Sequence Changes at an Antibody Interface with a Heavy-Metal-Associated Domain

Target: heavy-metal-associated domain-containing protein from Allomuricauda (the sequence may be one domain of it)

Target sequence: MSFLSKNIVPDTRGRIFTTNAETMDDLAEIKRQLLKMKGIDDVTIDHKKYPKELVVRTNRMVSVENIQKEVGKLGFDILSKGIFAI

Starting antibody Fv (H: heavy chain, L: light chain, each numbered sequentially): VH: QVQLQQSGAEVMKPGASVKISCKGTGYTSKAFTIEWVKQRPGHGLERIGEIIVNAGITNYNEKFRGKATFTADKSSKTAYMQLSSLTSEDSAVYYCARISYLIPGFAYWGQGTSVTVSS VL: DVLMTQTPLSLPVSLGDQASISCRSSQSLVYSNTNTYLEWYLQKPGQSPKLLIYKASNLESGVPDRFSGSGSGTDFTLKISRVEAEDLGVYYCFQLRNNIETFGGGTKLEIK

The predicted pose of the binder on its target:
């Protein structure tokens, strides 16, 4: 896996993730917990997409694995949309 | 229409323990976080900490570590806070609260539970 | 920890007055140019707190437009253009940063 498949660098565009969380309440919980992580600058929810998407922006390098672990604590999965086809 | 219903008022003796409940209704979510907040007369609001009910994961304001203990029953979507070794400083109204799914912040609050510790 | 300081502690007003409440944080609350995670709550007598303003300046649904929030960095203000009886109570600012979320000490808005 490439450096960018494993890590988010600071970028105004952010990194797109998909999730199996289904409700707005569950997406809000994911967002809140991610915003608590060091280096997370903003999380934007795109609930109009299927599967649901989140855009994560950082102010430092943040590992995708740590994001996945944090979301996993809530009982959900999250995957970088750009892992395979960017 | 999320609602948070708290248990009733408690009158306690110093040194005792008390357990306050916060039951959530109107949720369709699988996960939720319940915040606990203390309000003493004349002291405003103090955040005690939170519990992620479905996972049992807790985070405490360090000021309340050892004083407050959070537990939950995920099947009934009920959070609990136990206060130990009660003193007069623990006399307060205690709120549970939850975030808004559209807006960061505590959009849903329980009605409050009064705890009175009488010497 | 982020310390939130509110002034004044008590603000006596007449109905129809403009009111202004200040909140100061010990650290900058700016995470990005578009996101300042500062909120304002009103607690009316005998009631639970209610969210009025989020992200420093956005009114929650159903909040009258006589309320406004402003500020960035460390200094924030809530204003009420014409105070009504339903606005009386205690106003709290609140900030989110990691697991150190904190309230201000409160400002009591009361009729003199």
């Amino acid at each position: 896996m490439s450096f960018l498949s494993k890590n988010i660098v600071p970028d105004t565009r952010g990194r797109i993730f998909t999730t199996n969380a289904e409700t707005m309440d569950d997406l809000a919980e994911i967002k809140r917990q991610l915003l608590k992580m060091k280096g997370i600058d903003d999380v934007t929810i795109d609930h109009k997409k299927y599967p649901k998407e989140l855009v994560v922006r950082t102010n430092r390098m943040v590992s995708v694995e740590n994001i996945q672990k944090e979301v996993g604590k809530l009982g959900f999965d999250i995957l970088s949309k750009g892992i395979f086809a960017i | 229409q999320v609602q948070l219903q708290q248990s009733g008022a408690e009158v306690m003796k110093p040194g005792a323990s008390v357990k306050i409940s916060c039951k959530g209704t109107g949720y369709t979510s699988k996960a939720f976080t319940i915040e606990w907040v203390k309000q003493r007369p004349g002291h405003g609001l103090e955040r005690i900490g939170e519990i992620i009910v479905n996972a049992g994961i807790t985070n405490y304001n360090e000021k309340f570590r050892g004083k407050a203990t959070f537990t939950a029953d995920k099947s009934s979507k009920t959070a609990y806070m136990q206060l130990s070794s009660l003193t007069s400083e623990d006399s307060a109204v205690y709120y549970c609260a939850r975030i808004s799914y559209l807006i960061p912040g505590f959009a849903y609050w329980g009605q409050g539970t009064s705890v009175t510790v009488s010497s | 920890d982020v310390l939130m300081t509110q002034t004044p502690l008590s603000l006596p007003v007449s109905l129809g007055d403009q009111a202004s409440i200040s909140c100061r944080s010990s650290q900058s609350l700016v995470y990005s140019n578009t996101n300042t995670y500062l909120e304002w709550y009103l607690q009316k007598p005998g009631q639970s707190p209610k969210l009025l303003i989020y992200k420093a300046s956005n009114l929650e649904s159903g909040v009258p437009d006589r309320f406004s929030g402003s500020g960035s960095g460390t200094d924030f203000t809530l204003k009420i253009s014409r105070v009504e009886a339903e606005d009386l109570g205690v106003y709290y600012c609140f900030q989110l940063r990691n697991n150190i979320e904190t309230f201000g000490g409160g400002t009591k808005l009361e009729i003199k």

All structures and binding outcomes described here are computed, not measured.

1. The first variant, H:Pro104Leu/L:Asn33Ser, is built on the starting design, which serves as the first reference. Neither H:Pro104 in CDR-H3 nor L:Asn33 in CDR-L1 makes a steady contact with the target. The variant underperforms the reference in silico, so the reference stands. Yet both new residues find partners: H:Leu104 packs on target Lys31 and Arg32, and L:Ser33 hydrogen-bonds to target Asp41. The contacts do not explain the result.

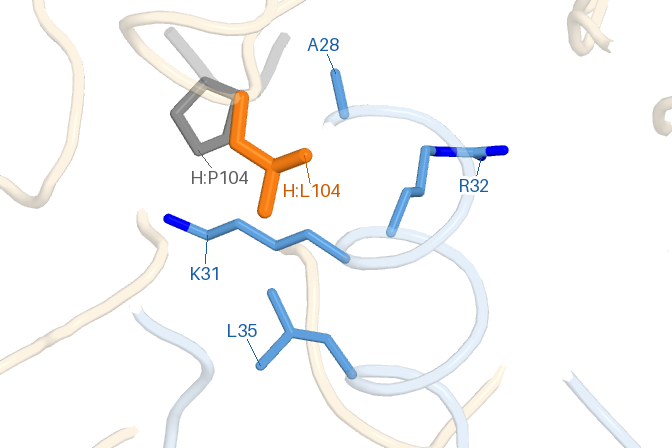
H:Pro104Leu near target Ala28, Lys31, Arg32 and Leu35, with the old side chain in gray, the new one in orange and the target in blue. Each close-up shows one of several predicted models, with close polar atoms joined by dashes; the text follows the consensus of the predictions, so the two can differ.

2. H:Ser29Tyr changes a small CDR-H1 residue that lies near target Thr23, Asp25 and Asp26 with only slight contact. The mutation is predicted to be harmful, and H:Ser29 is kept. H:Tyr29 does pack on target Asp25, but a bulky aromatic ring probably gains little from a charged carboxylate.

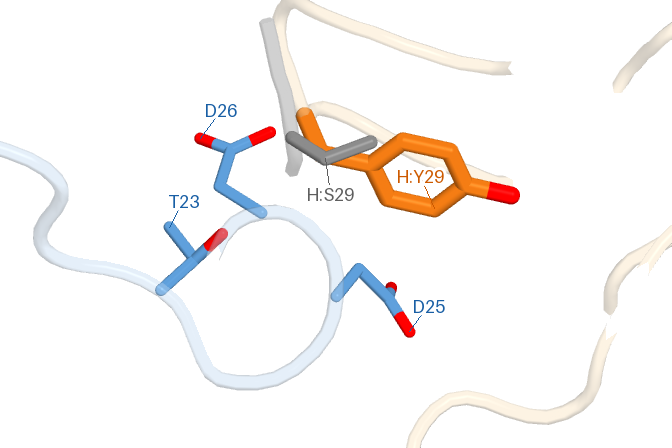
H:Ser29Tyr near target Thr23, Asp25 and Asp26.

3. H:Tyr101Trp/L:Tyr37Phe alters one aromatic residue in each chain. H:Tyr101, in CDR-H3, packs on target Met24 and Ala28; L:Tyr37, in CDR-L1, packs on target Leu35 and hydrogen-bonds to target Asp42. Computed binding goes down, and the reference is unchanged. H:Trp101 now packs on Met24 and Asp25, with a backbone hydrogen bond to Asp25. L:Phe37 still packs on Leu35 but, lacking the hydroxyl, loses the bond to Asp42. That loss may contribute, though the two mutations are not separated.

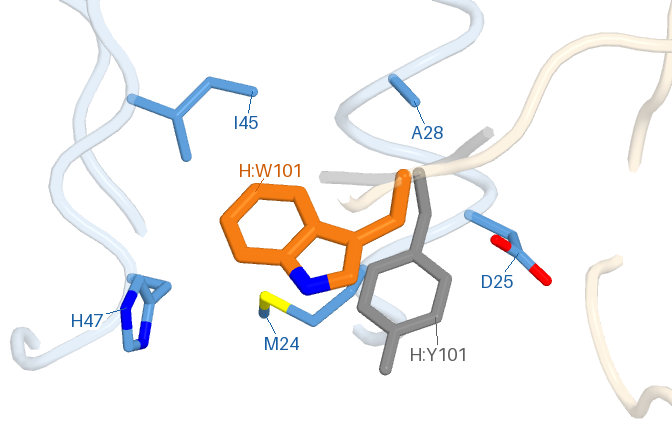
H:Tyr101Trp near target Met24, Asp25, Ala28, Ile45 and His47.

4. H:Ser29Thr/H:Ile99Tyr/H:Tyr101Trp/H:Phe106Trp makes four heavy-chain changes at once. In the reference, H:Ile99 packs on target Ala28, Glu29 and Arg32, and H:Tyr101 on Met24 and Ala28; H:Ser29 and H:Phe106 make only slight contact. The modelled interaction gets much weaker, and the variant is dropped. None of the four new side chains can be placed reliably against the target. Three enlarged CDR-H3 side chains may be too much bulk for this surface, but no single mutation can be blamed.

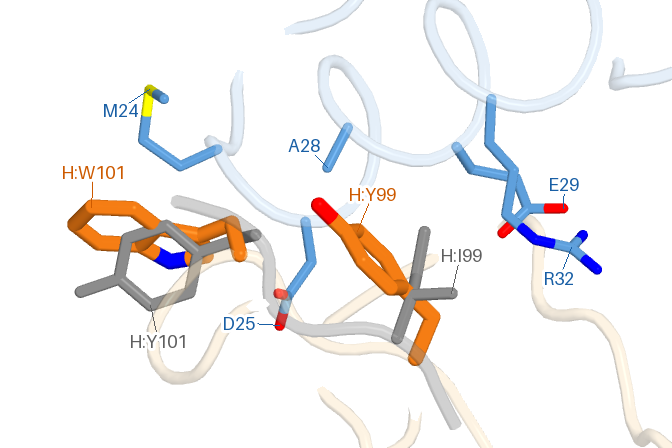
H:Tyr101Trp and H:Ile99Tyr near target Met24, Asp25, Ala28, Glu29 and Arg32.

5. H:Ile99Val tests that CDR-H3 position alone, where isoleucine packs on target Ala28, Glu29 and Arg32. The smaller residue is expected to hurt, and H:Ile99 stays. H:Val99 keeps only the packing on Arg32, while H:Ala31 gains contact with target Leu74. The likely reason is size: valine is one carbon shorter and covers less of the helix.

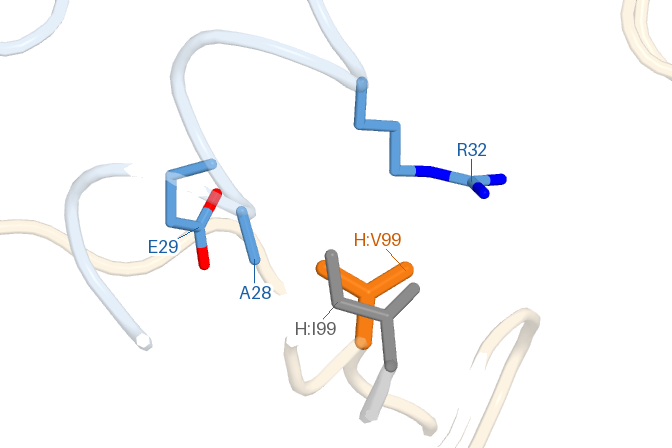
H:Ile99Val near target Ala28, Glu29 and Arg32.

6. H:Tyr101Arg/L:Tyr37Pro returns to two aromatic positions. H:Tyr101 packs on target Met24 and Ala28; L:Tyr37 packs on Leu35 and hydrogen-bonds to Asp42. This variant falls far below the reference in predicted binding and is not carried forward. Neither replacement has a dependable modelled position. Both mutations remove an aromatic ring, which may matter, but their effects cannot be told apart.

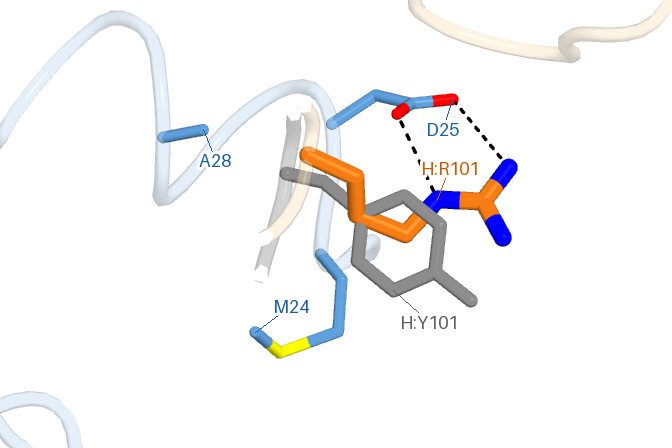
H:Tyr101Arg near target Met24, Asp25 and Ala28.

7. H:Ile52Val/H:Ala55Thr/H:Pro104Leu/L:Asn33Ser combines two CDR-H2 mutations with the pair from the first variant. H:Ile52 packs on target Leu74, H:Ala55 only grazes Lys73, and the other two residues lack steady contacts. The combination outperforms the reference in silico and becomes the new reference. H:Val52 still packs on Leu74; H:Thr55 packs on Lys73 and Leu74 and hydrogen-bonds to the backbone of Lys73; H:Leu104 packs on Ala28 and Lys31. Since the 104/33 pair did worse by itself, the CDR-H2 changes probably matter here, perhaps through the added threonine hydroxyl.

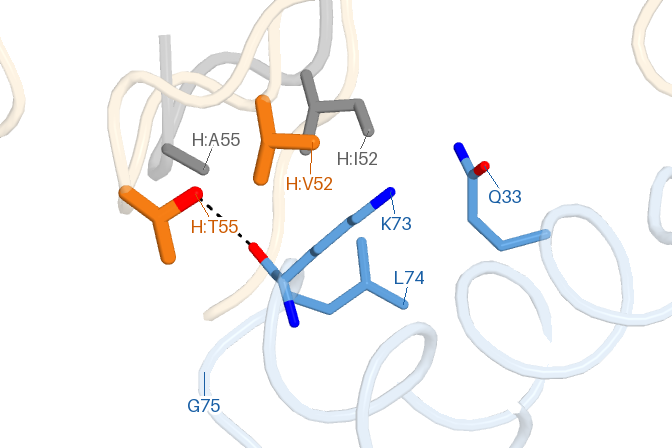
H:Ala55Thr and H:Ile52Val near target Gln33, Lys73, Leu74 and Gly75.

8. H:Tyr27Arg/H:Ile99Val/L:Tyr31Trp spans three CDR loops. H:Tyr27 has no steady contact, H:Ile99 packs on target Ala28, Glu29 and Arg32, and L:Tyr31 packs on Leu35 and Asp41. Computed binding goes down sharply, leaving the reference in place. H:Arg27 only skims Asp25, H:Val99 again keeps just Arg32, and L:Trp31 keeps just Asp41. Lost hydrophobic contact is a plausible cause, shared among mutations that are not isolated.

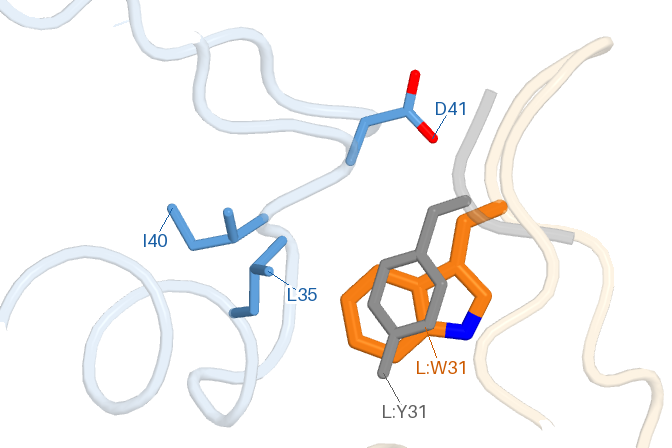
L:Tyr31Trp near target Leu35, Ile40 and Asp41.

9. H:Ala31Gln/H:Val52Thr/L:Ser32Asn/L:Tyr37Leu begins from residues with varied roles. H:Ala31 hydrogen-bonds through its backbone to target Asp26 and packs on Glu29 and Phe76; H:Val52 packs on Leu74; L:Ser32 lies near Asp41 and Asp42; L:Tyr37 packs on Leu35. The variant is predicted to be very harmful and is rejected. No new side chain settles into a reliable position. Placing polar residues beside Leu74 and Phe76 may be part of the problem.

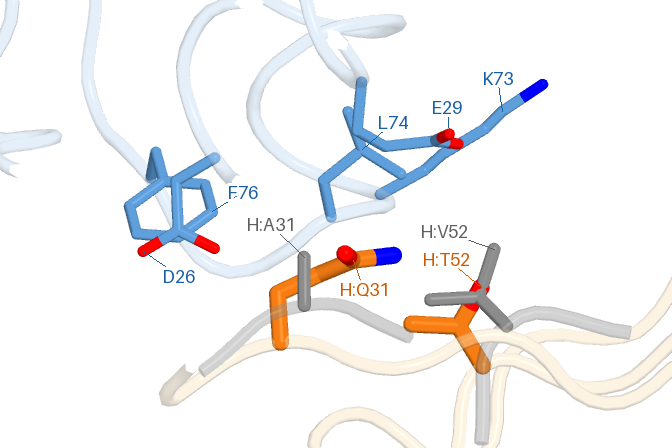
H:Ala31Gln and H:Val52Thr near target Asp26, Glu29, Lys73, Leu74 and Phe76.

10. H:Glu50Asp/L:Tyr37Phe keeps the charge in CDR-H2 and the ring in CDR-L1. H:Glu50 forms a salt bridge with target Lys36 and a hydrogen bond to Gln33; L:Tyr37 packs on Leu35. In silico, this variant underperforms by a wide margin, and the reference holds. H:Asp50 has only a faint contact with Lys36, whereas L:Phe37 keeps its packing. The shorter acid probably cannot reach its partners as well, although the paired mutation leaves some doubt.

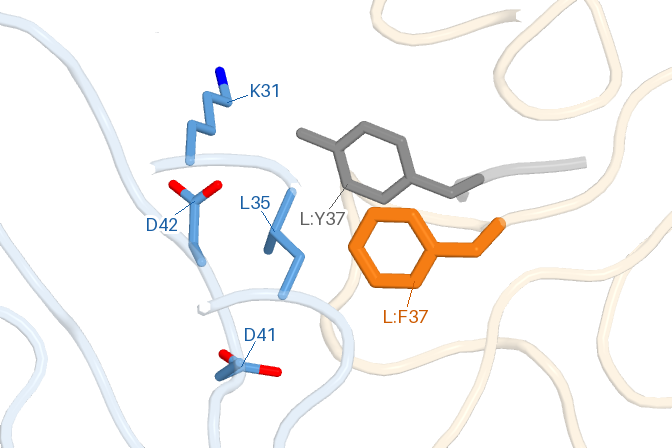
L:Tyr37Phe near target Lys31, Leu35, Asp41 and Asp42.

11. L:Asn98Met is a single CDR-L3 mutation. L:Asn98 pairs with target Lys36 through a backbone-to-backbone hydrogen bond. The modelled interaction gets weaker, and asparagine is retained. L:Met98 has no steady contact, and neighboring L:Asn99 loses its own backbone bond to Lys36. L:Arg97 gains hydrogen bonds to the backbones of Leu35 and Ile40, apparently without making up the loss.

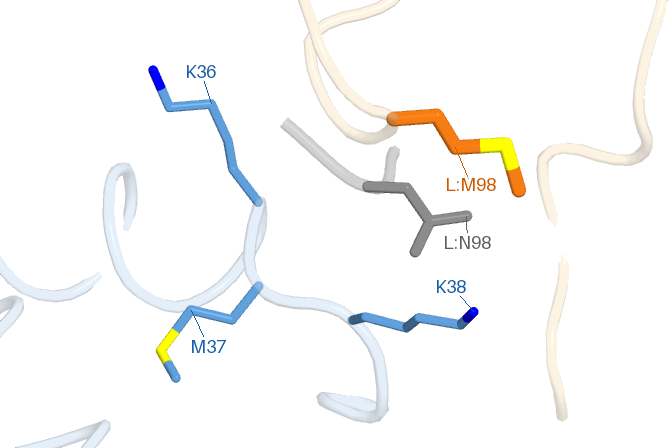
L:Asn98Met near target Lys36, Met37 and Lys38.

12. H:Thr33Val/H:Tyr101Ser trims two heavy-chain residues. H:Thr33, in CDR-H1, hydrogen-bonds to target Glu29 through both backbone and side chain; H:Tyr101 packs on Met24 and Asp25. The pair is predicted to be helpful and is carried forward as the reference. H:Val33 packs on Glu29 instead, while H:Ser101 packs on Met24 and Asp25 and hydrogen-bonds to Asp25. A small hydroxyl may suit acidic Asp25 better than a large ring, but the two mutations share any credit.

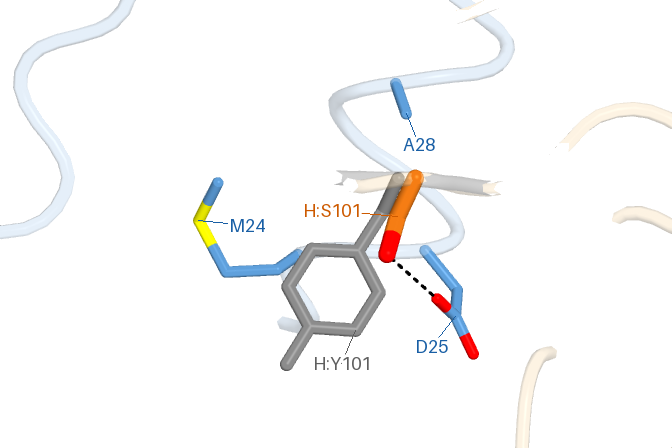
H:Tyr101Ser near target Met24, Asp25 and Ala28.

13. H:Leu104Phe/L:Tyr37Val/L:Leu96Val adjusts three hydrophobic contacts. H:Leu104 packs on target Ala28 and Lys31, with a backbone hydrogen bond to Arg32; L:Tyr37 packs on Leu35; L:Leu96, in CDR-L3, packs on Leu35 and Lys36. The change is expected to hurt, and the reference remains. H:Phe104 reaches Lys31, Arg32 and Leu35, but L:Val37 loses its contact and L:Val96 keeps only Lys36. Smaller light-chain residues probably leave Leu35 less well covered.

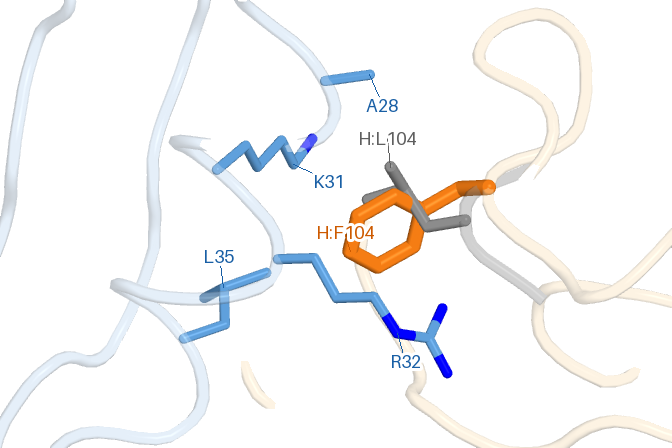
H:Leu104Phe near target Ala28, Lys31, Arg32 and Leu35.

14. H:Ser29Glu/L:Ser32Asn/L:Phe94Trp/L:Glu101Val changes charge in both chains. H:Ser29 sits close to target Asp25 and Asp26; L:Ser32 has a backbone hydrogen bond to Asp41; L:Phe94 slightly touches Arg32; L:Glu101 forms a salt bridge with Lys36. Predicted binding drops far below the reference, which is kept. H:Glu29 faces like-charged Asp25, and L:Val101 and L:Trp94 have no steady contact. Repulsion at one site and a lost salt bridge at the other are likely contributors.

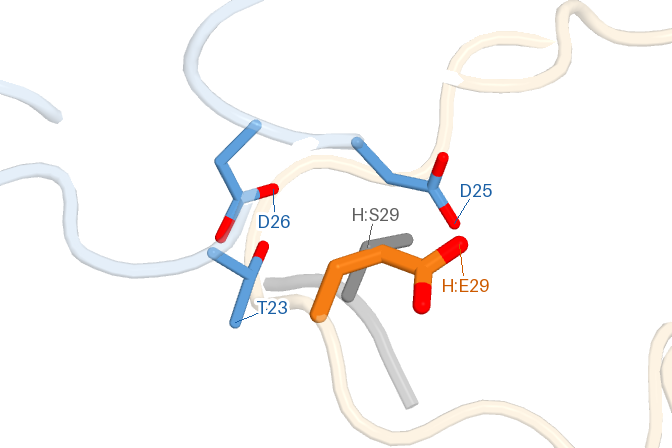
H:Ser29Glu near target Thr23, Asp25 and Asp26.

15. H:Asn54Leu, in CDR-H2, replaces a side chain that hydrogen-bonds to the backbone of target Leu74. The mutation outperforms the reference in silico and is adopted. H:Leu54 itself only brushes Leu74 and Gly75. Elsewhere, H:Thr28 and H:Ser29 gain hydrogen bonds to Asp25 and Asp26, and H:Ala31 packs on Leu74. These gains may offset the lost bond, but the contacts do not show why leucine brings them about.

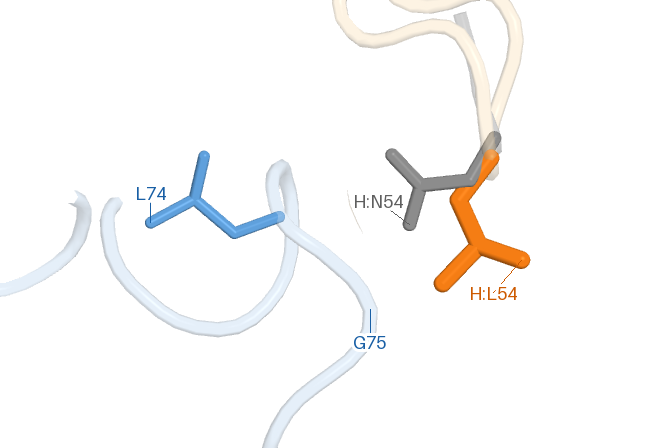
H:Asn54Leu near target Leu74 and Gly75.

16. H:Phe32Asn/H:Ile103Thr/L:Leu96Trp makes two heavy-chain residues more polar and enlarges one in the light chain. H:Phe32 barely meets target Asp26, H:Ile103 has no steady contact, and L:Leu96 packs on Leu35 and Lys36. Computed binding goes up, and this variant becomes the reference. L:Trp96 extends the packing to Arg32, while the two heavy-chain replacements contact the target no more than before. The larger aromatic surface is a plausible source of the gain, though it is not isolated.

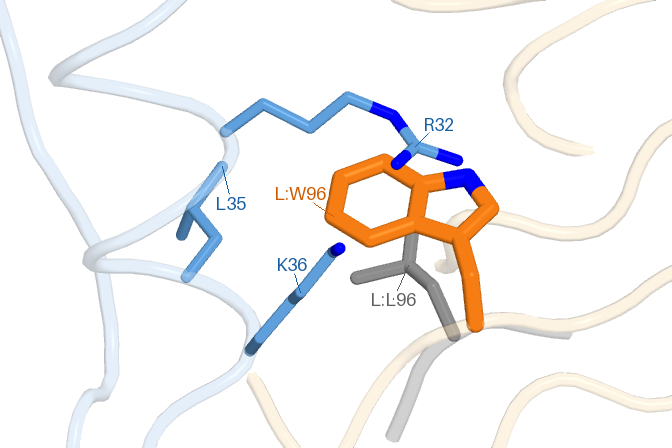
L:Leu96Trp near target Arg32, Leu35 and Lys36.

17. H:Leu104Thr tests CDR-H3 alone. H:Leu104 packs on target Ala28 and Lys31 and hydrogen-bonds to Arg32 through its backbone. The mutation is predicted to be harmless, about level with the reference, and leucine is retained. H:Thr104 gives up Ala28 but keeps both Lys31 and the backbone bond, which may explain the small effect.

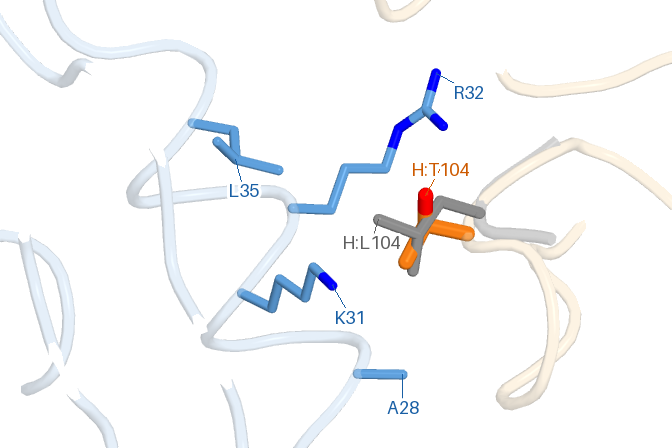
H:Leu104Thr near target Ala28, Lys31, Arg32 and Leu35.

18. H:Ala31Leu/H:Leu104Phe/H:Phe106Leu/L:Glu101Tyr touches both chains. H:Ala31 packs on target Leu74 and Phe76 and has a backbone hydrogen bond to Asp26; H:Leu104 packs on Ala28 and Lys31; H:Phe106 packs on Arg32; L:Glu101 forms salt bridges with Arg32 and Lys36. The modelled interaction gets far weaker, and the reference is unchanged. H:Leu31 and H:Phe104 add packing, but H:Leu106 loses Arg32 and L:Tyr101 replaces the salt bridges with a hydrogen bond to Lys36. Losing that negative charge is a likely factor among four.

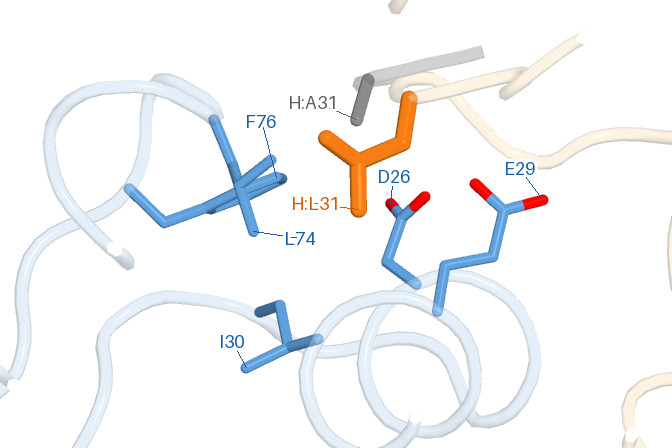
H:Ala31Leu near target Asp26, Glu29, Ile30, Leu74 and Phe76.

The best design overall is the variant from paragraph 16, predicted to bind far better than the starting design.

Final design, heavy then light chain: VH: QVQLQQSGAEVMKPGASVKISCKGTGYTSKANVIEWVKQRPGHGLERIGEIVVLTGITNYNEKFRGKATFTADKSSKTAYMQLSSLTSEDSAVYYCARISSLTLGFAYWGQGTSVTVSS VL: DVLMTQTPLSLPVSLGDQASISCRSSQSLVYSSTNTYLEWYLQKPGQSPKLLIYKASNLESGVPDRFSGSGSGTDFTLKISRVEAEDLGVYYCFQWRNNIETFGGGTKLEIK

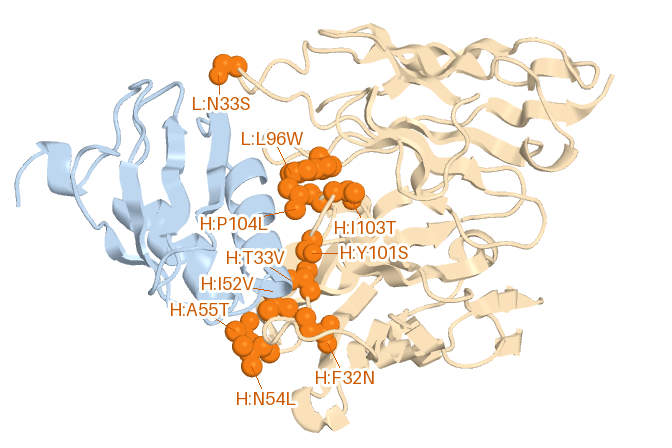
The whole final complex, with the target in pale blue, the binder in pale orange and side chains that differ from the start as orange spheres.

What this target wants from a binder

The predictions favor matching the charges on the target. Its Arg32 and Lys36 call for acids: H:Glu50 and L:Glu101 fill this role, and every variant that shortens or replaces either does much worse, though always alongside other mutations. Near Asp25 and Asp26, small residues such as H:Ser29 and H:Ala31 are favored. Tyrosine at H:29 is harmful by itself, and glutamate there appears only in a losing group.

Hydrophobic contacts need the right size. H:Ile99 suits the surface around Ala28, Glu29 and Arg32, and even valine is a predicted step down. L:Tyr37 is best left alone, since all its replacements occur in losing groups, and L:Trp96 looks favorable over Leu35. H:Val52 and H:Thr55 suit Leu74 and Lys73, while L:Asn98 should be kept for its backbone pairing with Lys36.

Some positions are more forgiving. H:104 accepts leucine or threonine about equally, and H:54 favors leucine despite a lost hydrogen bond. H:Ser101 arrived in a winning pair but makes no confident contact in the final model, so its value remains uncertain. Above all, avoid adding bulk in CDR-H3, placing acids beside Asp25, or giving up the acids that face Arg32 and Lys36.